# Walking the interface of a minibinder for the ribonuclease P protein

The starting design is a helical minibinder of 73 residues that rests its second and third helices against the protein component of bacterial ribonuclease P.

Target sequence: MKRKFRLRKSTEFQRVRRYGSSFAHPLIVLLALPNEQEFSRFGIAAGRSLGNAVHRNRAKRLMRAALQPLFRHVAPGWDVLLIARKPLLGASFPQIQSALSELSTRAKILTNAR

Starting design: SEEVRRLAERIAELTRQLREAGFDPSRHIRVFERRVAREAKTDEDLANIMSIFINQLEVLLEGARRQLAEAAQ

The predicted pose of the binder on its target:
């Protein structure tokens, strides 16, 4: 994913956490906040509750992989933050993909296009 | 079309409510207008772009109202 499509600064993450709409799933929390760009940006976080750096980095990699096929279907103009929850590390990859798809639908950030 | 008219009225109302809640949506509106100009080739395209923008304005409005409520405490 190109760098322009990433949330990079801590202030950007904090803005989405504070002002975004939040949608919870047992595996993932999705937050979405409109931005002022003509494209969407994505941030991925894993809290200390998931464990050490190895666990957190694995959770982030799994979420990045699950996001790849969905990326094209997200409507432009959203800052999206995905936060791994502890049960994600024990879930199958299809379960993680399903959680992200469900959350994206609930957040109404997907295009209606085919 | 009737659908586009209803969506336009909704956008105007959300914009008004945002300003009343202390949020200036001007930059978001300019981005929306550019997207319409570049990408809306059919009425269906226009309605889809408008529907996405309405969802965005609703999120911004909820956030603006929450901030006002927190400030009043």

On binder helix 2, R27, H28 and V31 gather around target E36, R38 pairs with target E38, and R35 leans on target P76. Helix 3 crosses the target's strands, with Q56, V59 and L60 over P34 and with I52, N55 and Q67 reaching target A75, K108 and R18/Y19, respectively.

Every structure and outcome here is a computed prediction, untested by experiment. Each step mutates the running best and is compared with it.

## Helix 2 and the acidic loop

Step 1 changes R to S at position 27 and V to L at position 31. Both old residues pack against target E36, and R27 also forms a salt bridge with it. The pair is expected to help and becomes the running best. S27 only grazes E36, while L31 extends along target E36, Q37 and E38. Broader coverage of the loop may outweigh the lost salt bridge, but neither mutation is tested alone.

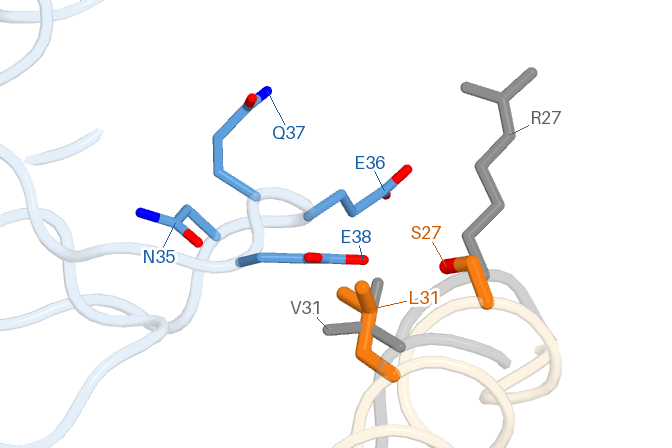
V31L and R27S beside target N35 to E38, with old side chains gray, new ones orange and target residues blue. Throughout, dashed lines are the polar contacts of just the one model drawn; the text follows the consensus of the predictions, so the two can differ.

Step 2 makes R to Y at position 34 and E to M at position 62. R34 has a salt bridge to target E38, and E62 brushes target S21. The variant is far less likely to bind, by the model, and has no reliable placement. Tyrosine cannot supply the positive charge that complements E38, though M62 may share the blame.

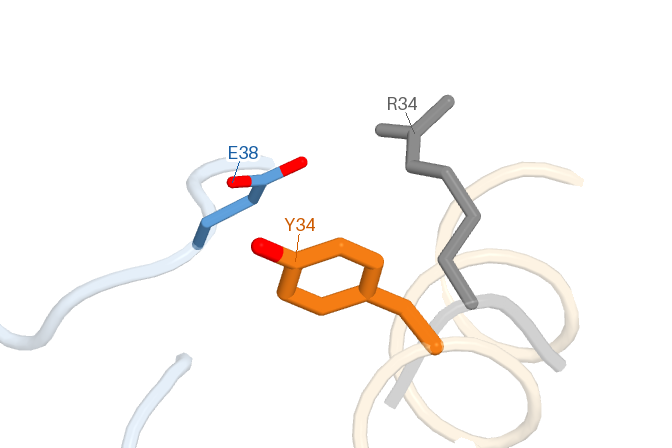
R34Y with target E38.

Step 3 tries S to N at position 27, in light contact with target E36, and R to K at position 35, which rests on target P76. This is expected to hurt badly, and the binder's position becomes uncertain. Lysine keeps the charge but lacks arginine's flat end, which may suit the proline ring; the effect of N27 cannot be separated out.

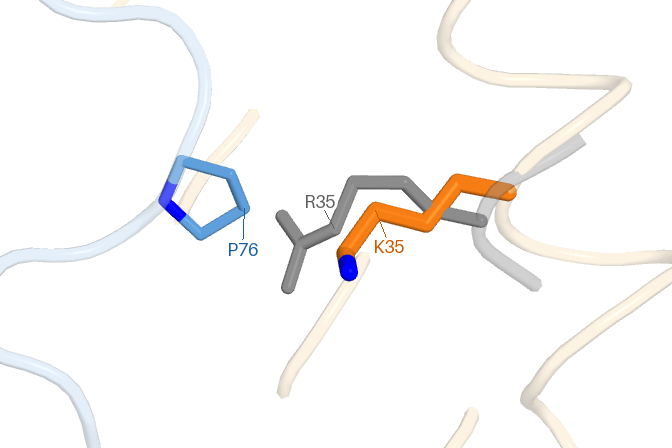
R35K with target P76.

## Where the helices meet the strands and nearby loops

Step 4 combines L to D at position 31 with Q to E at position 56. L31 lines the target's acidic loop, while Q56 packs on target P34 and W78 and hydrogen-bonds to the backbone of P76. The result is far inferior by the score, with no trustworthy pose. Aspartate would face two glutamates, and E56 lacks the amide that can donate a hydrogen bond. Either could be costly.

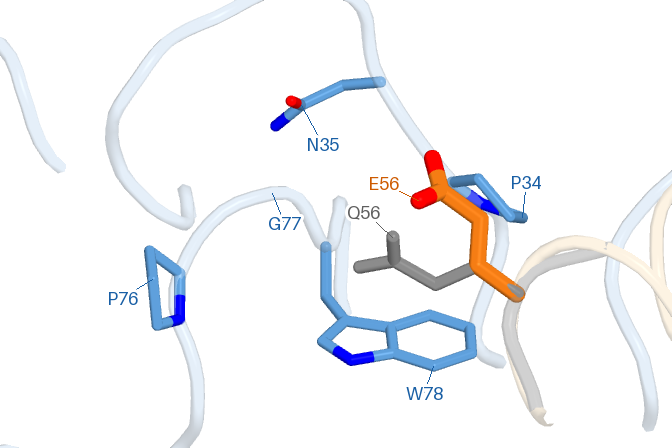
Q56E, laid onto the earlier design's pose, with target P34, P76 and W78.

In step 5, R to Y at position 34 accompanies I to N at position 52. The old residues pair with target E38 and pack on target A75, respectively. Binding is much less likely, by the model. Y34 touches E38 without a salt bridge, and N52 hardly reaches A75, although binder Q56 gains a hydrogen bond to the backbone of target G77. Both variants carrying Y34 fare poorly, which suggests, without proving, that the charge matters.

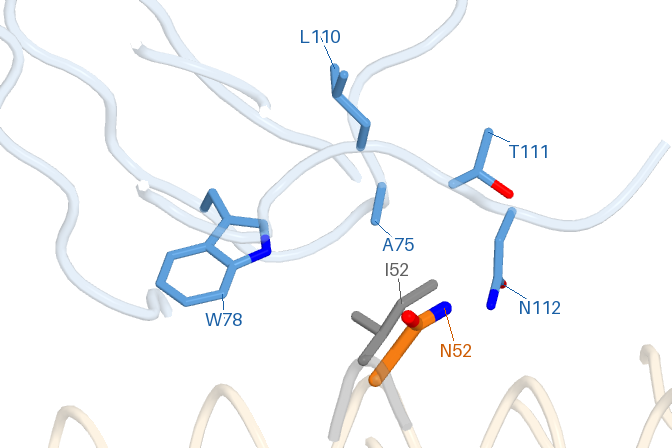
I52N with target A75, W78 and T111.

Step 6 is Q to N at position 56 alone, shortening the residue that touches target P34, W78 and P76. It is expected to hurt greatly. N56 keeps only P34. Elsewhere, binder R35 and I52 lose their packing and N55 loses its hydrogen bond, despite new contacts with target E36, G20 and R18. Glutamine's extra carbon probably lets it reach the P76 backbone while lying against W78.

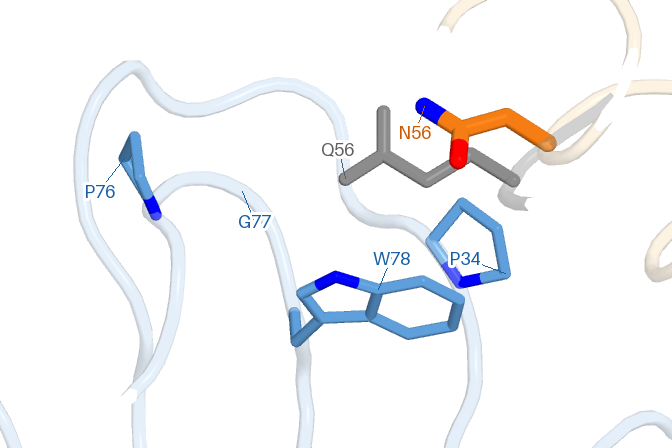
Q56N with target P34, P76, G77 and W78.

## Along helix 3

Step 7 makes Q to K at position 67, which in the running best only skims target Y19. The variant is superior by the score and is carried forward. K67 touches Y19 just as lightly, so the contacts leave the gain unexplained.

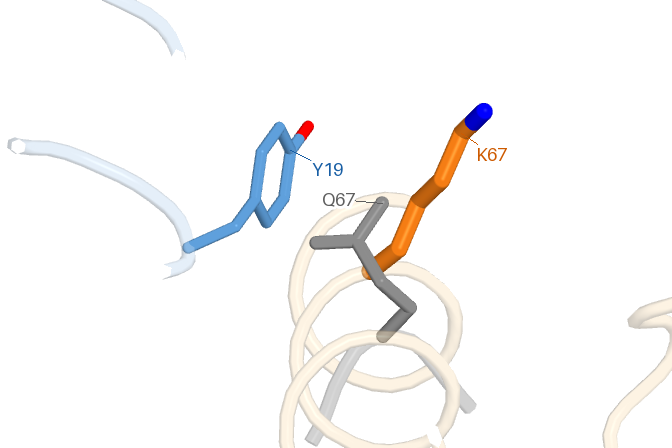
Q67K with target Y19.

Step 8 changes I to V at position 49, which has no lasting contact with the target. The score is essentially level, and the running best keeps I49. Valine also stays clear of the target, and binder N48 stops packing on target N112 at little apparent cost.

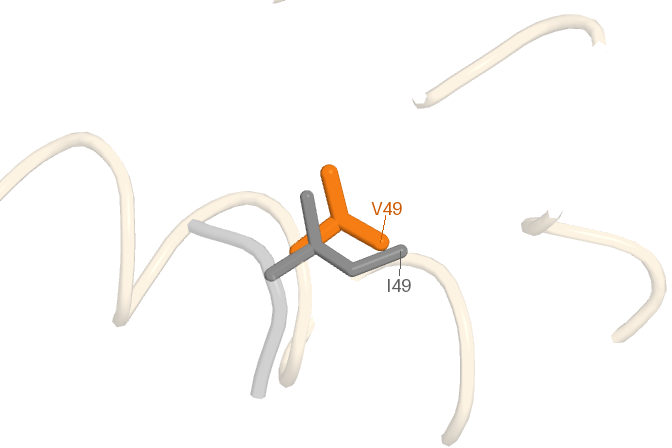
I49V, with no target residue close enough to draw.

Step 9 pairs N to D at position 55 with K to R at position 67. N55 packs on target K108 and hydrogen-bonds to its backbone, while K67 grazes target Y19. Together they are expected to hurt severely, and no dependable pose emerges. If N55 donates to a backbone carbonyl, aspartate could not replace it, though R67 may also contribute.

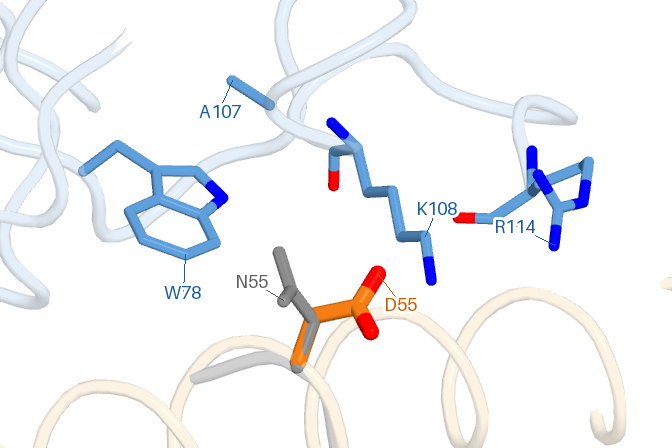
N55D, laid onto the earlier design's pose, with target W78, A107 and K108.

Step 10 makes Q to L at position 56 and L to I at position 60. Both old residues cover target P34, and Q56 also engages W78 and the P76 backbone. The model rates binding far less likely and cannot settle on a placement. Leucine gives up the hydrogen bond, and isoleucine branches closer to the helix, so both may disturb the fit.

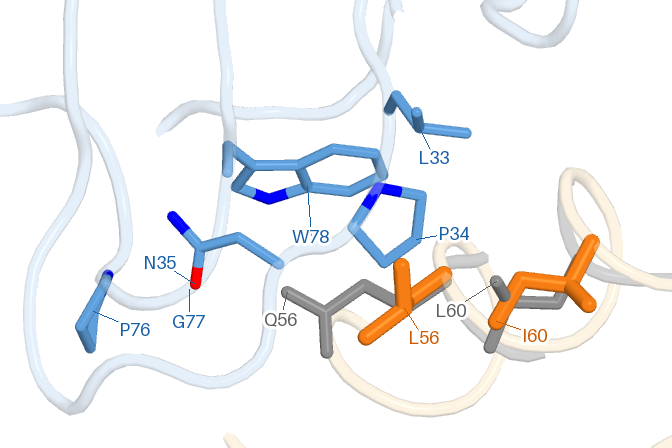
Q56L and L60I, laid onto the earlier design's pose, with target P34, P76 and W78.

## Charged residues around the rim

Step 11 brings R to E at position 35, which lies on target P76, and R to Q at position 66, which hydrogen-bonds to the backbone of target R18. The variant is inferior by the score. E35 still packs on P76, while Q66 trades its hydrogen bond for packing on target Y19. Other contacts shift: binder H28, I52 and Q56 gain target N35, W78 and G77, while N48 loses a hydrogen bond to target N112 and N55 its packing on K108. The lost bonds, or added negative charge near the acidic loop, may be responsible.

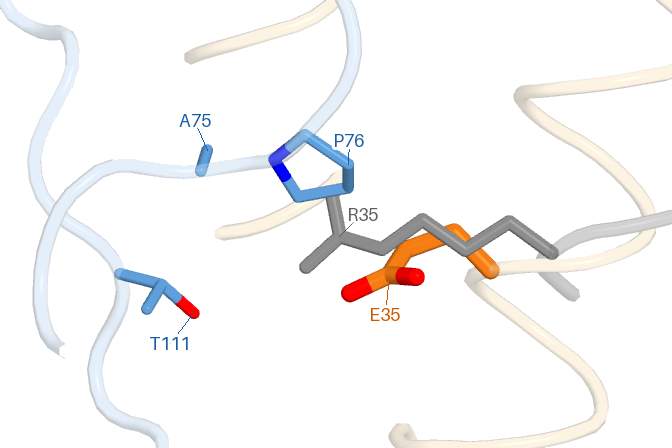
R35E with target A75, P76 and T111.

Step 12 changes only E to L at position 70, where the glutamate forms a salt bridge with target R18. The mutation is expected to hurt a great deal. L70 makes no persistent contact, suggesting that this charge pair anchors the end of helix 3.

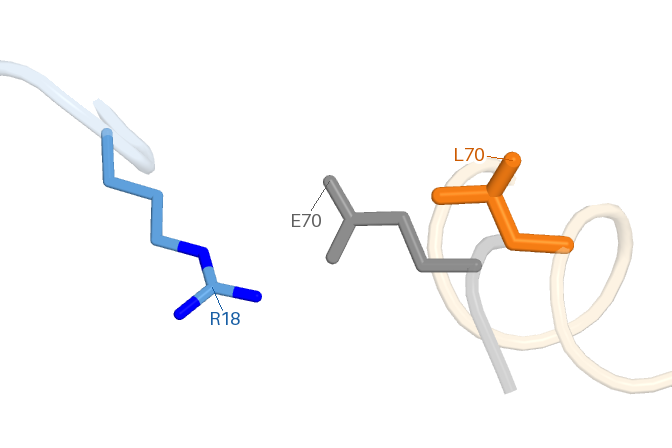
E70L with target R18.

Step 13 makes E to M at position 33 and E to I at position 44, neither in steady contact with the target. The model finds this variant more likely to bind, and it becomes the running best. The new residues also stay off the target, so contacts offer no explanation. An effect on the binder's fold or net charge is possible.

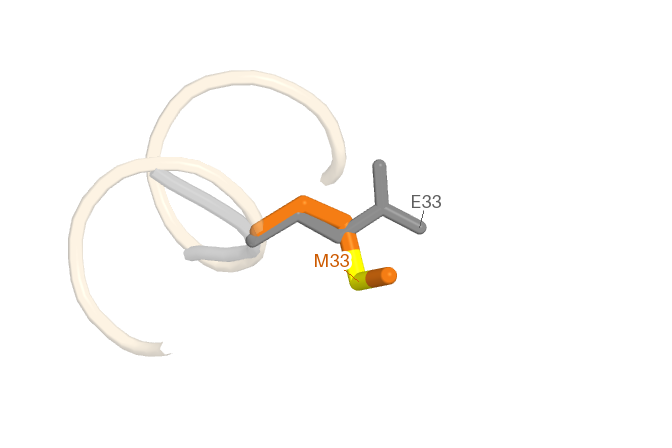
E33M, with no target residue close enough to draw.

## Packing on the strands and the acidic loop

Step 14 is L to V at position 60, over target P34. By the score, it is far inferior. V60 still touches P34, but binder S27 loses its packing on target E36, and R35 gains a hydrogen bond to the backbone of target Q37. The shorter, beta-branched side chain may seat the helices differently.

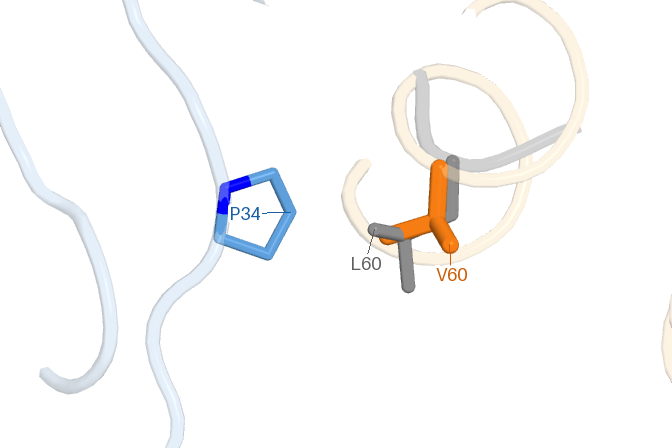
L60V with target P34.

Step 15 swaps two amides, N to Q at position 55 and Q to N at position 56. The old residues hydrogen-bond to the backbones of target K108 and P76, respectively. The swap is expected to hurt heavily and leaves the pose unresolved. N56 is already damaging alone, so this says little about Q55.

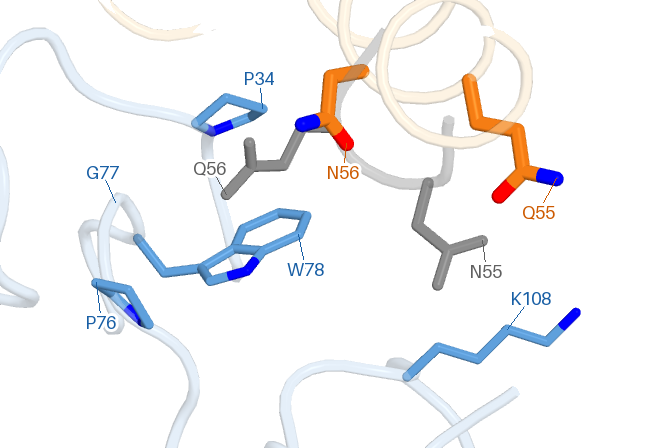
Q56N and N55Q with target P34, P76, W78 and K108.

Step 16 changes L to F at position 31, which now packs on target E36 and E38. Binding is less likely, by the model. F31 touches the same residues, so the contacts do not show why; a rigid ring may fit the loop less comfortably than leucine.

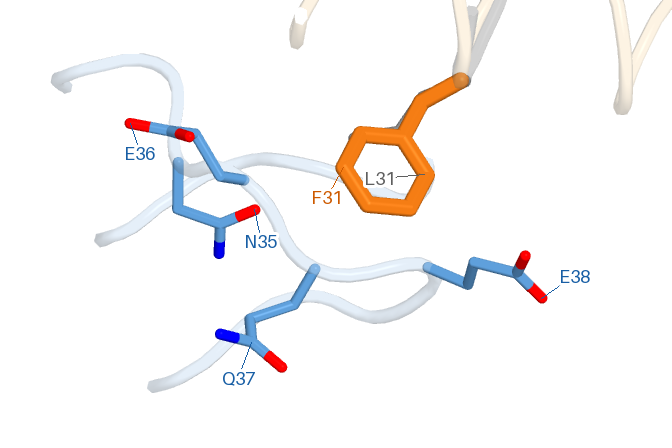
L31F with target N35, E36, Q37 and E38.

## What the target wants

The best design overall comes from step 13 and carries S27, L31, M33, I44 and K67. It is far superior to the start by the score, with a confidently predicted interface in which S27 also hydrogen-bonds to target E36.

Final design: SEEVRRLAERIAELTRQLREAGFDPSSHIRLFMRRVAREAKTDIDLANIMSIFINQLEVLLEGARRKLAEAAQ

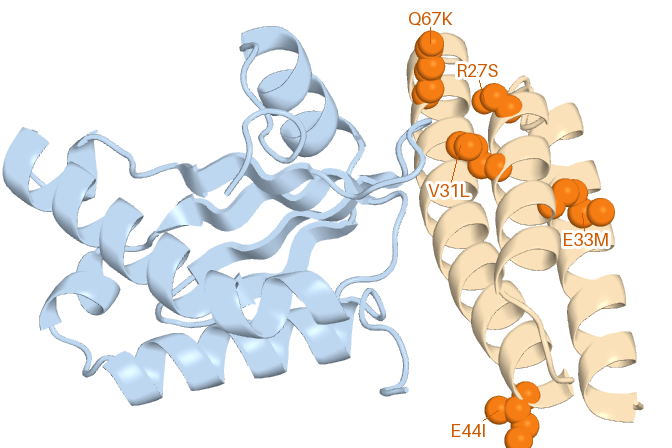
The final complex, with the target pale blue, the binder pale orange and side chains that differ from the start as orange spheres.

The predictions most clearly favor glutamine at binder position 56, bridging target P34, W78 and the P76 backbone; leucine at 60 on P34; and glutamate at 70 opposite target R18. Binder V59, never mutated, adds nonpolar packing on the same strands. At the acidic loop, they favor leucine over phenylalanine at 31, with R34 and the untested R38 facing target E38.

Evidence from paired mutations more tentatively supports keeping R34, R35 and R66, a nonpolar residue at 52 against target A75, and asparagine at 55 for the K108 backbone. The predictions argue against shortening residue 56 or 60 and breaking the salt bridge to R18, and, less firmly, against placing acids near target E36 and E38.